# Editing an antibody Fv against a HemN C-terminal domain-containing protein

A phenylalanine on a short strand, flanked by isoleucine and aspartate, marked the site examined here, with helices supplying most of the remaining surface. The target was a HemN C-terminal domain-containing protein from unclassified Candidatus Omnitrophota. All structures were computed models, and the binding outcomes were predicted from them rather than measured.

Target sequence: MNPELRSRLASAANDAQTREVITFFFRDHPQGASFDGLKEMLFLHDAFEETQMTELVDQGILIFDGKRYKLAPTARQILDRDATILMDEFLRE

Starting Fv: VH: EVKLVESGGGLVKPGGSLKLSCTASGISSSAQYGSWVRQIPEKRLEWVASISSKGSTDYPDSVKGRFTISRDNVRNILYLQMSSLRSEDTALYYCARVNLLQYWGQGTLVTVSS VL: DIVMTQAAFSNPVTLGTSASISCRSTKSLLNEYGVSELYWYLQKPGQSPQLLIYQGSYQFSGVPDRFSSSGSGTDFTLRISRVEAEDVGVYYCAQNLELPLTFGGGTKLEIK

Backbone model:
């Protein structure tokens, strides 16, 4: 059972910028993007640091290939089964 | 472009110690997962150490207590400290980086012989 | 430990035809979300291993479409369509479901 990954994914999606990043890789750009490309395409807050991306990799939400980030297959399967994780956190309470 | 270069291999006697280094370029500090994998001549690949971005380390029973993985994140260097070396530790030691082990160096040879 | 088993040699193949390389694990590699924690690596002569396939059937960036992996729980097949001379080398399967990470013994692809 991987309730921890589903729970970590839901917790990560509570942050608006992190939710936008996960949604980007899930829906808009499944082939991935570099951190710089991501920041350019999403206009993320200047305080959003690449260390936040490495945390998502550590949690098993993203995969990093040395140049680009993309959604991990298991995280994609979770979102394929329940994309409400990426909806307004008010709906999940 | 990602480039990994191992160094520090050589000939040592049984019971000796050796410290391997792996320098990395083309990987941002965000790609902090690191592993050492050895290849016994002509044969198997064997995982011998991993370190996570948070610093957690893991080892197989064959080397646990004798090998220590560490890193210098500022210089982007991965280390393997080997002690109590045995003849069965003779191998080509690869540094491999990122969580899928997608980048490998060319290896550094460690020979343990009397 | 999960043991990964491969034959040491493939059946020799003619250039331009298909090759298949088998891998068997002693335990199912499926995680709870239906993703196999199976990996394939190629070690070309004189080179270090390179990743081909991750987490069951996903091709790594830059890997040609002619490489594919299929299989269930414990039995896996790497298929190489239209084999080229540059495909020569040793193919390793590996599992990352649980520690220790383990590799198969490798299968050498031979061309007639």
């Amino acid at each position: 059972m991987n309730p921890e990954l589903r729970s970590r994914l839901a917790s990560a999606a509570n942050d608006a910028q992190t939710r936008e990043v996960i949604t980007f890789f899930f829906r808009d750009h499944p082939q991935g993007a570099s951190f710089d490309g991501l920041k350019e395409m999403l206009f993320l807050h200047d305080a959003f640091e690449e260390t936040q991306m490495t945390e998502l990799v550590d949690q098993g939400i993203l995969i990093f290939d040395g140049k680009r980030y993309k959604l991990a297959p298991t995280a994609r399967q979770i979102l394929d089964r329940d994309a409400t994780i990426l909806m307004d956190e008010f709906l999940r309470e | 472009e990602v480039k990994l270069v191992e160094s520090g291999g050589g000939l040592v006697k049984p019971g000796g110690s050796l410290k391997l280094s792996c320098t990395a370029s083309g990987i941002s500090s965000s790609a902090q997962y690191g592993s050492w994998v050895r290849q016994i001549p002509e044969k198997r690949l064997e995982w011998v150490a991993s370190i996570s971005s948070k610093g957690s380390t893991d080892y197989p029973d064959s080397v646990k207590g004798r090998f220590t993985i560490s890193r210098d994140n500022v210089r982007n260097i991965l280390y393997l400290q080997m002690s109590s070396l045995r003849s069965e530790d003779t191998a080509l030691y690869y540094c491999a980086r990122v969580n899928l082990l997608q980048y490998w160096g060319q290896g550094t040879l460690v020979t343990v012989s009397s | 430990d999960i043991v990964m088993t491969q034959a040491a040699f493939s059946n020799p193949v003619t250039l331009g035809t298909s090759a298949s390389i088998s891998c068997r694990s002693t335990k199912s590699l499926l995680n709870e979300y239906g993703v196999s924690e199976l990996y394939w690596y190629l070690q070309k002569p004189g080179q270090s291993p390179q990743l081909l396939i991750y987490q069951g059937s996903y091709q790594f960036s830059g890997v040609p479409d002619r490489f594919s992996s299929s299989g269930s729980g414990t039995d896996f097949t790497l298929r190489i369509s239209r084999v080229e001379a540059e495909d020569v080398g040793v193919y390793y399967c590996a599992q990352n479901l649980e520690l220790p990470l383990t590799f198969g013994g490798g299968t050498k692809l031979e061309i007639k």

Binder residues carry HC (heavy chain) or LC (light chain); unprefixed residues belong to the target. Numbering is sequential along each chain.

## HC S30H and HC Y103F

HC Ser30 in CDR-H1 grazed Glu50 and Thr54. HC Tyr103 in CDR-H3 lay against Asp65 and Gly66, hydrogen-bonding to the Asp65 backbone. What the pair produced, in prediction, was much tighter binding.

HC His30 rested on Thr51, while HC Phe103 gave up the hydrogen bond but added Phe64 to its packing. Either new contact could have helped. This variant became the current lead.

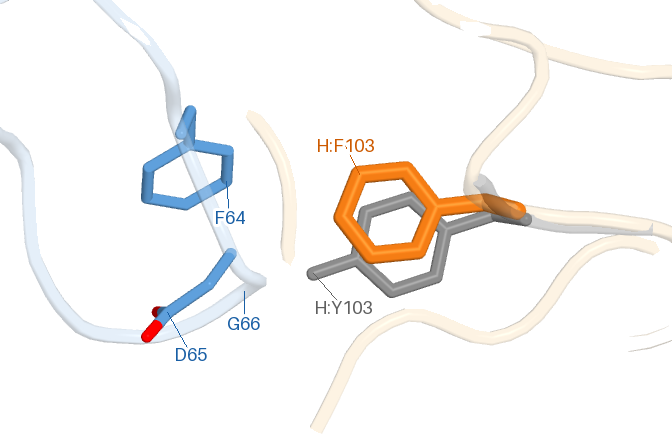
HC Y103F beside Phe64, Asp65 and Gly66, with the old side chain gray, the new one orange and target residues blue. Only one of the repeated predictions is pictured each time, with dashes for its possible hydrogen bonds; some don't hold up in repeat predictions, and the text doesn't count them.

## LC S57P and LC L97M

LC Ser57 in CDR-L2 had no persistent target contact, and LC Leu97 in CDR-L3 brushed Met1. When the binder took on both edits, the result was a predicted improvement in binding.

Neither new residue touched the target consistently, so contacts did not explain the gain. Both edits were carried forward.

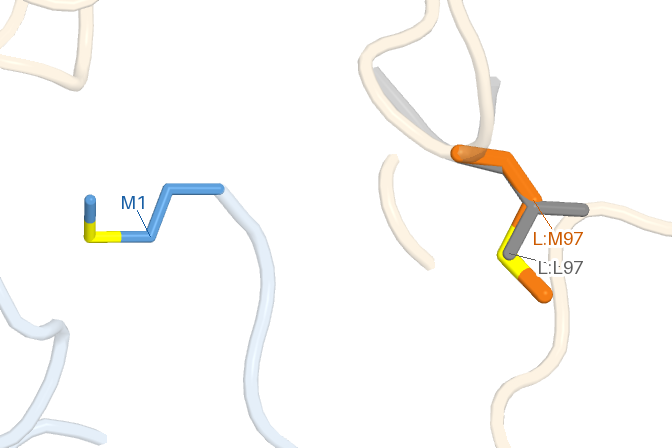
LC L97M shown with Met1.

## HC S28T, HC Y33L and HC V98W

In CDR-H1, HC Ser28 skimmed Thr51 and Thr54, and the HC Tyr33 backbone hydrogen-bonded to Asp58. HC Val98 in CDR-H3 just reached Val57. With these edits applied, computed binding went up.

HC Trp98 covered Thr54, Val57, Asp58 and Phe64 and hydrogen-bonded to Asp58. HC Leu33 kept its backbone bond and added packing on Asp58, while HC Thr28 grazed Phe64. HC Ile27 settled against Glu50, Thr54 and Phe64, although HC Ser53 lost hydrogen bonds to Glu55 and Asp58. The large indole plausibly bridged helix and strand, but its contribution was not isolated. All three edits joined the current lead.

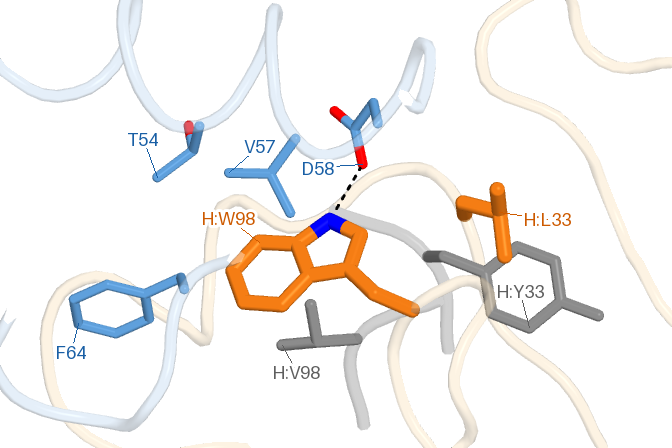
HC V98W and HC Y33L with Thr54, Val57, Asp58 and Phe64.

## HC T28H and LC S61L

HC Thr28 lightly touched Phe64, while LC Ser61 in CDR-L2 packed against and hydrogen-bonded to Asp65. Versus the current lead, this variant was predicted to bind far more weakly.

HC His28 made no lasting contact. LC Leu61 met Asp65 and Lys67 without the hydrogen bond, probably a poor setting for a nonpolar side chain. Neither edit was kept.

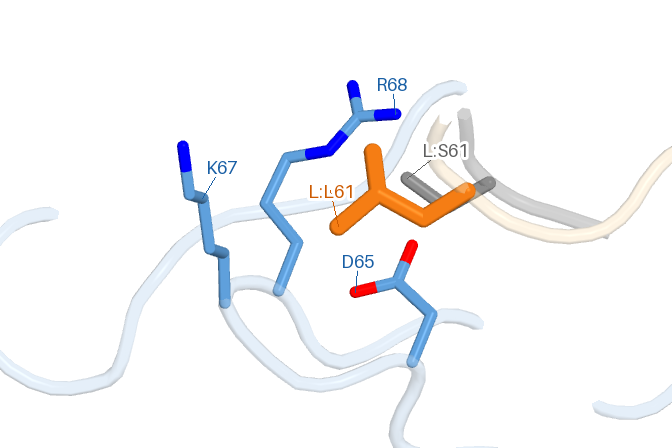
LC S61L with Asp65, Lys67 and Arg68.

## HC L33Y and LC Y58D

HC Leu33 sat against Asp58, and LC Tyr58 in CDR-L2 against Pro73. Together, the edits seemed to hurt modelled binding badly.

HC Tyr33 retained only the backbone bond to Asp58, LC Asp58 scarcely reached Pro73, and LC Tyr33 left Gln77. Reduced packing was the likely cost, and the current lead stood.

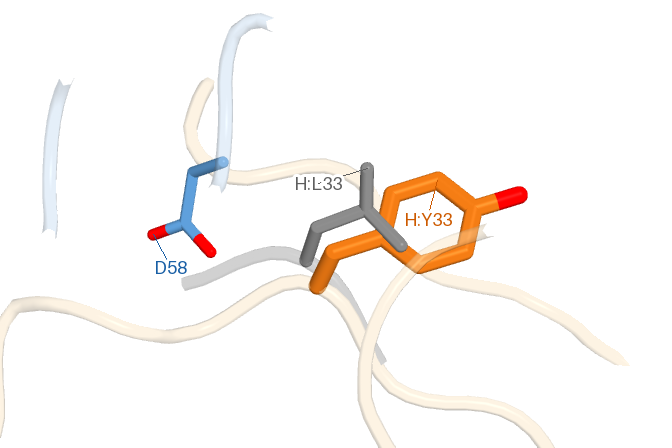
HC L33Y beside Asp58.

## HC Q32F, LC N31R and LC Y54F

The HC Gln32 backbone in CDR-H1 hydrogen-bonded to Asp58. LC Asn31 in CDR-L1 touched Asn2 and hydrogen-bonded to Thr74, while framework LC Tyr54 covered Ile63 and Pro73. What these edits produced was much weaker predicted binding.

LC Phe54 preserved its packing, but both hydrogen bonds vanished and HC Ile27 disengaged. New bonds from HC Ser53 and HC Asn99 apparently could not compensate. The variant was dropped.

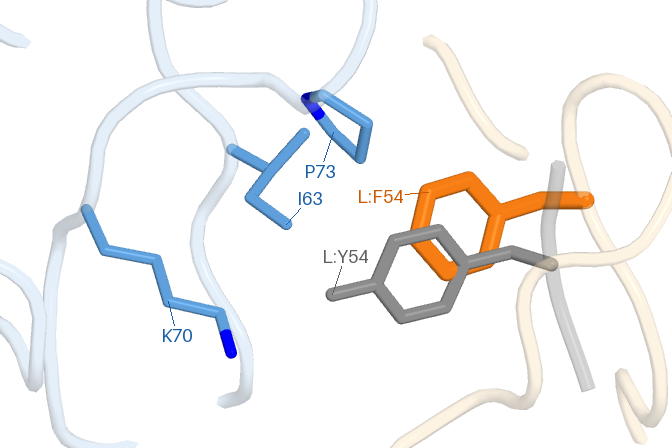
LC Y54F with Ile63, Lys70 and Pro73.

## HC F103L and LC Q55F

HC Phe103 spanned Phe64, Asp65 and Gly66, and LC Gln55 in CDR-L2 met Pro73. When the binder took on this pair, the result was a large loss of computed binding.

LC Phe55 still met Pro73, but HC Leu103 and HC Ile27 lost their packing, despite gains at HC Gln32 and HC Ser53. Leucine perhaps lacked the ring's reach and flat face. The current lead remained.

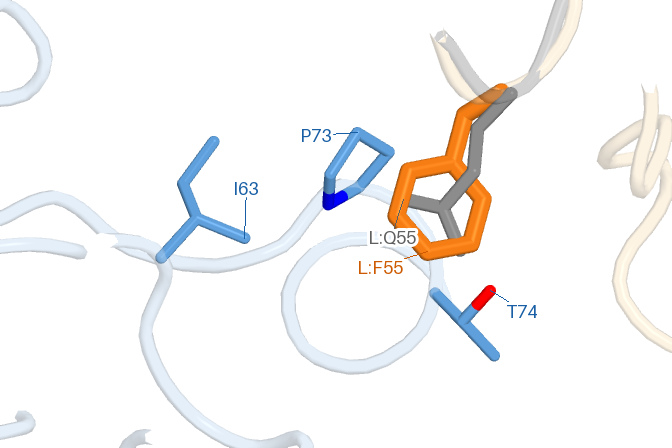
LC Q55F with Ile63, Pro73 and Thr74.

## LC Y33D and LC Y58F

LC Tyr33 in CDR-L1 nestled among helical residues Asn2, Thr74, Gln77, Ile78 and Arg81, and LC Tyr58 leaned on Pro73. With both edits applied, predicted binding went down.

LC Asp33 formed a salt bridge and backbone hydrogen bond with Arg81 but lost Asn2 and Gln77. LC Phe58 stayed on Pro73. Charge pairing seemed a poor substitute for broad packing, though the lost LC Tyr58 hydroxyl may also have mattered. Both edits were discarded.

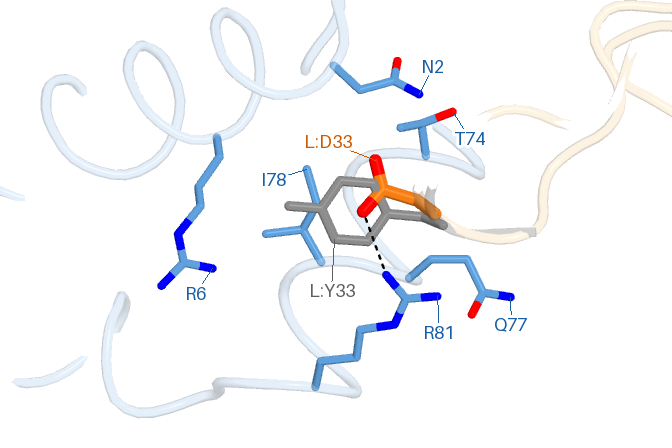
LC Y33D with Asn2, Thr74, Gln77, Ile78 and Arg81.

## HC N99Y and LC V35T

HC Asn99 in CDR-H3 brushed Gly60, while LC Val35 in CDR-L1 fitted against Pro73, Thr74 and Gln77. This pair seemed to hurt modelled binding.

HC Tyr99 reached Met1, but LC Thr35 only skimmed its three partners. LC Asn31 lost its Thr74 bond, and LC Tyr33 its packing on Gln77 and Arg81. Replacing a methyl with a hydroxyl may have unsettled the loop. The variant was set aside.

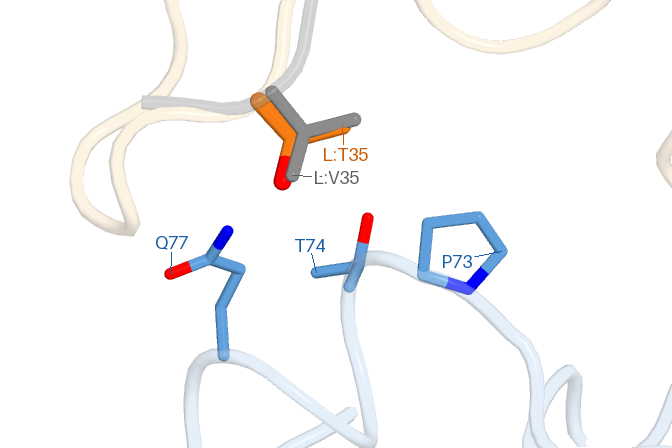
LC V35T with Pro73, Thr74 and Gln77.

## LC Y33N and LC F60L

LC Tyr33 occupied its helical patch, and LC Phe60 in CDR-L2 lay on Asp65. Against the current lead, the variant was expected to bind far more weakly.

LC Asn33 hydrogen-bonded to Arg81 but packed only against Thr74, while LC Leu60 retained Asp65. HC Leu33 and LC Asn31 also lost packing. Again, polar bonds apparently failed to replace a ring, and neither edit was retained.

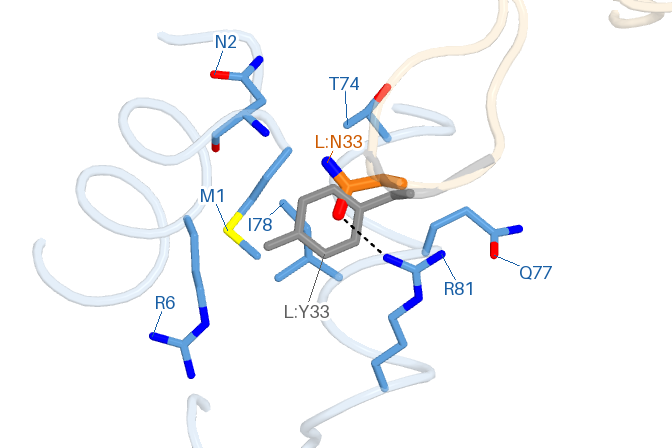
LC Y33N with Asn2, Thr74, Gln77, Ile78 and Arg81.

## HC W98H and HC F103I

HC Trp98 and HC Phe103 shared Phe64, the former also covering the Asp58 helix and the latter Asp65 and Gly66. What the edits produced, in the models, was much weaker binding.

HC His98 merely grazed Val57 and Phe64, and HC Ile103 had no stable contact. Both were probably too small to fill the space. The current lead was unchanged.

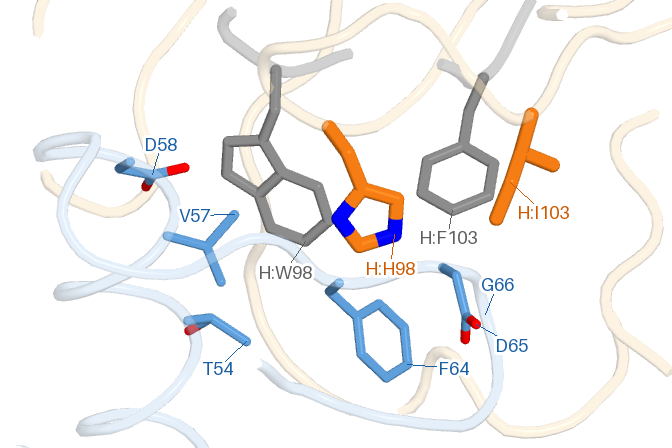
HC W98H and HC F103I with Thr54, Val57, Asp58, Phe64, Asp65 and Gly66.

## HC H30S and HC Q32F

HC His30 rested on Thr51, and the HC Gln32 backbone bonded to Asp58. Taking on these edits resulted in a steep predicted loss of binding.

Both contacts became marginal. Packing also disappeared between HC Ile27 and Glu50, HC Phe103 and Phe64, and LC Tyr33 and Gln77, suggesting a disturbance beyond CDR-H1. The edits were not kept.

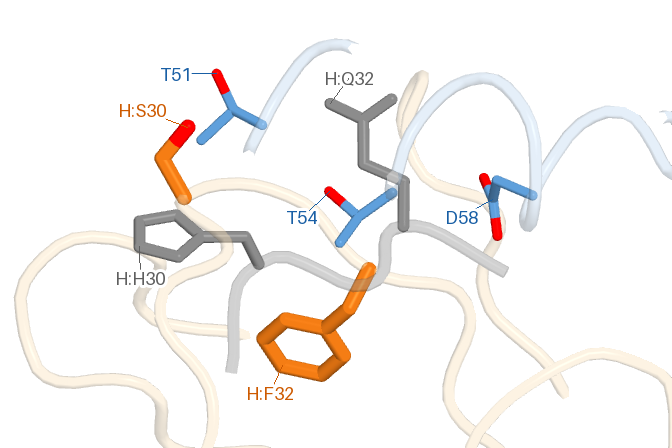
HC H30S and HC Q32F with Thr51, Thr54 and Asp58.

## LC N31I, LC E32K and LC Y54N

LC Asn31 hydrogen-bonded to Thr74, the LC Glu32 backbone to Arg81, and LC Tyr54 covered Ile63 and Pro73. With all three edits applied, computed binding fell sharply.

The variant could not be placed reliably on the target, so no contacts explained the result. A lost hydrogen bond, a reversed charge or a missing ring could each have contributed. The current lead stood.

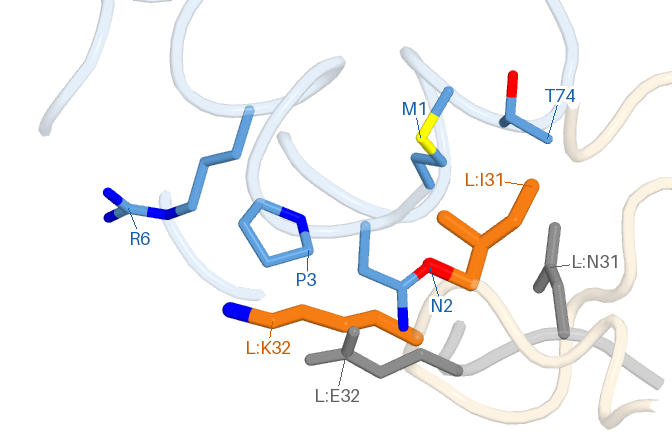
LC N31I and LC E32K with Met1, Asn2, Pro3, Arg6 and Thr74.

## LC Y33L and LC Y54S

LC Tyr33 lay across the helical patch around Ile78, and LC Tyr54 across Ile63 and Pro73. Replacing both seemed to hurt predicted binding severely.

The modelled arrangement was too uncertain to interpret, although removing two broad aromatic surfaces was a plausible cause. The variant was dropped.

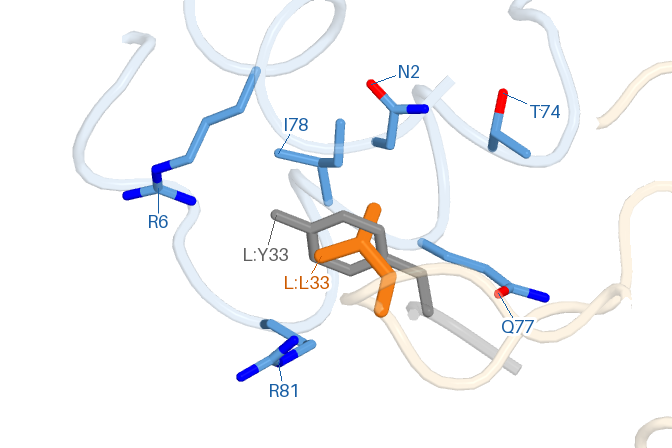
LC Y33L with Asn2, Thr74, Gln77, Ile78 and Arg81.

## HC H30G, LC Y54F and LC Y58H

HC His30 touched Thr51, both tyrosines touched Pro73, and LC Tyr54 also met Ile63. Compared with the current lead, this variant was predicted to bind much more weakly.

Both new rings kept their packing, but HC Gly30 and HC Ile27 disengaged, even as HC Asn99 bonded to the Val57 backbone. Glycine may have loosened CDR-H1, though the missing tyrosine hydroxyls could also have counted. None of these edits was kept.

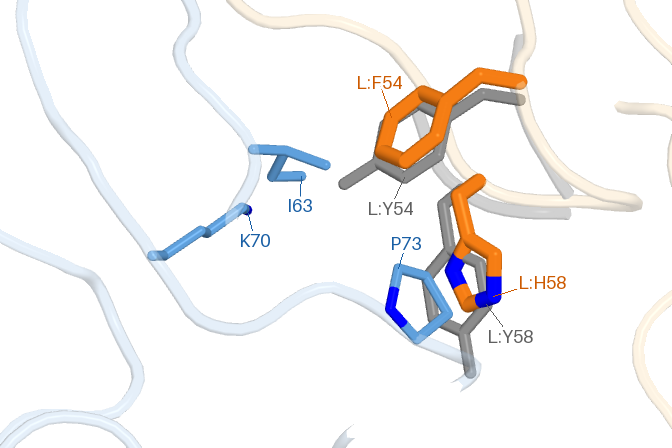
LC Y54F and LC Y58H with Ile63, Lys70 and Pro73.

## The final design and what the target wanted

The best design was the third variant, combining HC S28T, S30H, Y33L, V98W and Y103F with LC S57P and L97M. It was predicted to bind far better than the starting Fv, through a confidently modelled interface.

Final Fv: VH: EVKLVESGGGLVKPGGSLKLSCTASGITSHAQLGSWVRQIPEKRLEWVASISSKGSTDYPDSVKGRFTISRDNVRNILYLQMSSLRSEDTALYYCARWNLLQFWGQGTLVTVSS VL: DIVMTQAAFSNPVTLGTSASISCRSTKSLLNEYGVSELYWYLQKPGQSPQLLIYQGPYQFSGVPDRFSSSGSGTDFTLRISRVEAEDVGVYYCAQNMELPLTFGGGTKLEIK

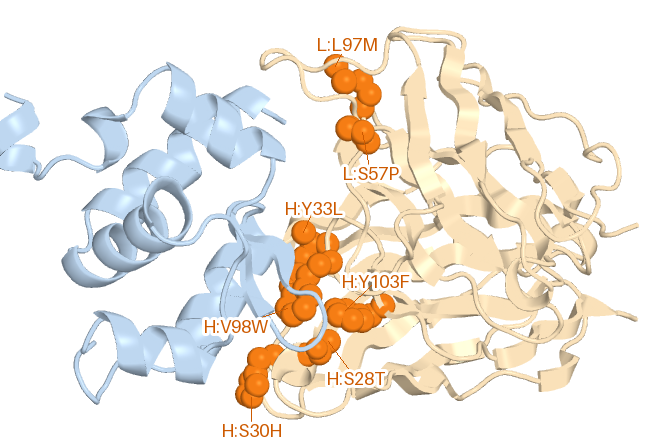
The final complex, with the target pale blue, the binder pale orange and side chains differing from the start as orange spheres.

The predictions favored large aromatics around Phe64: tryptophan at HC 98, which also bonded to Asp58, and phenylalanine at HC 103. Along the adjoining helix, they favored HC His30, HC Gln32 and HC Leu33, with HC Ile27 held against the target.

In the light chain, they favored LC Tyr33 across the helical patch, nonpolar LC Val35 and aromatic LC Tyr54 and LC Tyr58 around Pro73, and small hydrogen-bonding side chains at LC 31 and LC 61 for Thr74 and Asp65.

Because edits always came in groups, each preference remained an inference. Overall, the predictions argued against shrinking the interface aromatics, trading their packing for polar bonds, or putting bulky side chains where polar residues already made hydrogen bonds.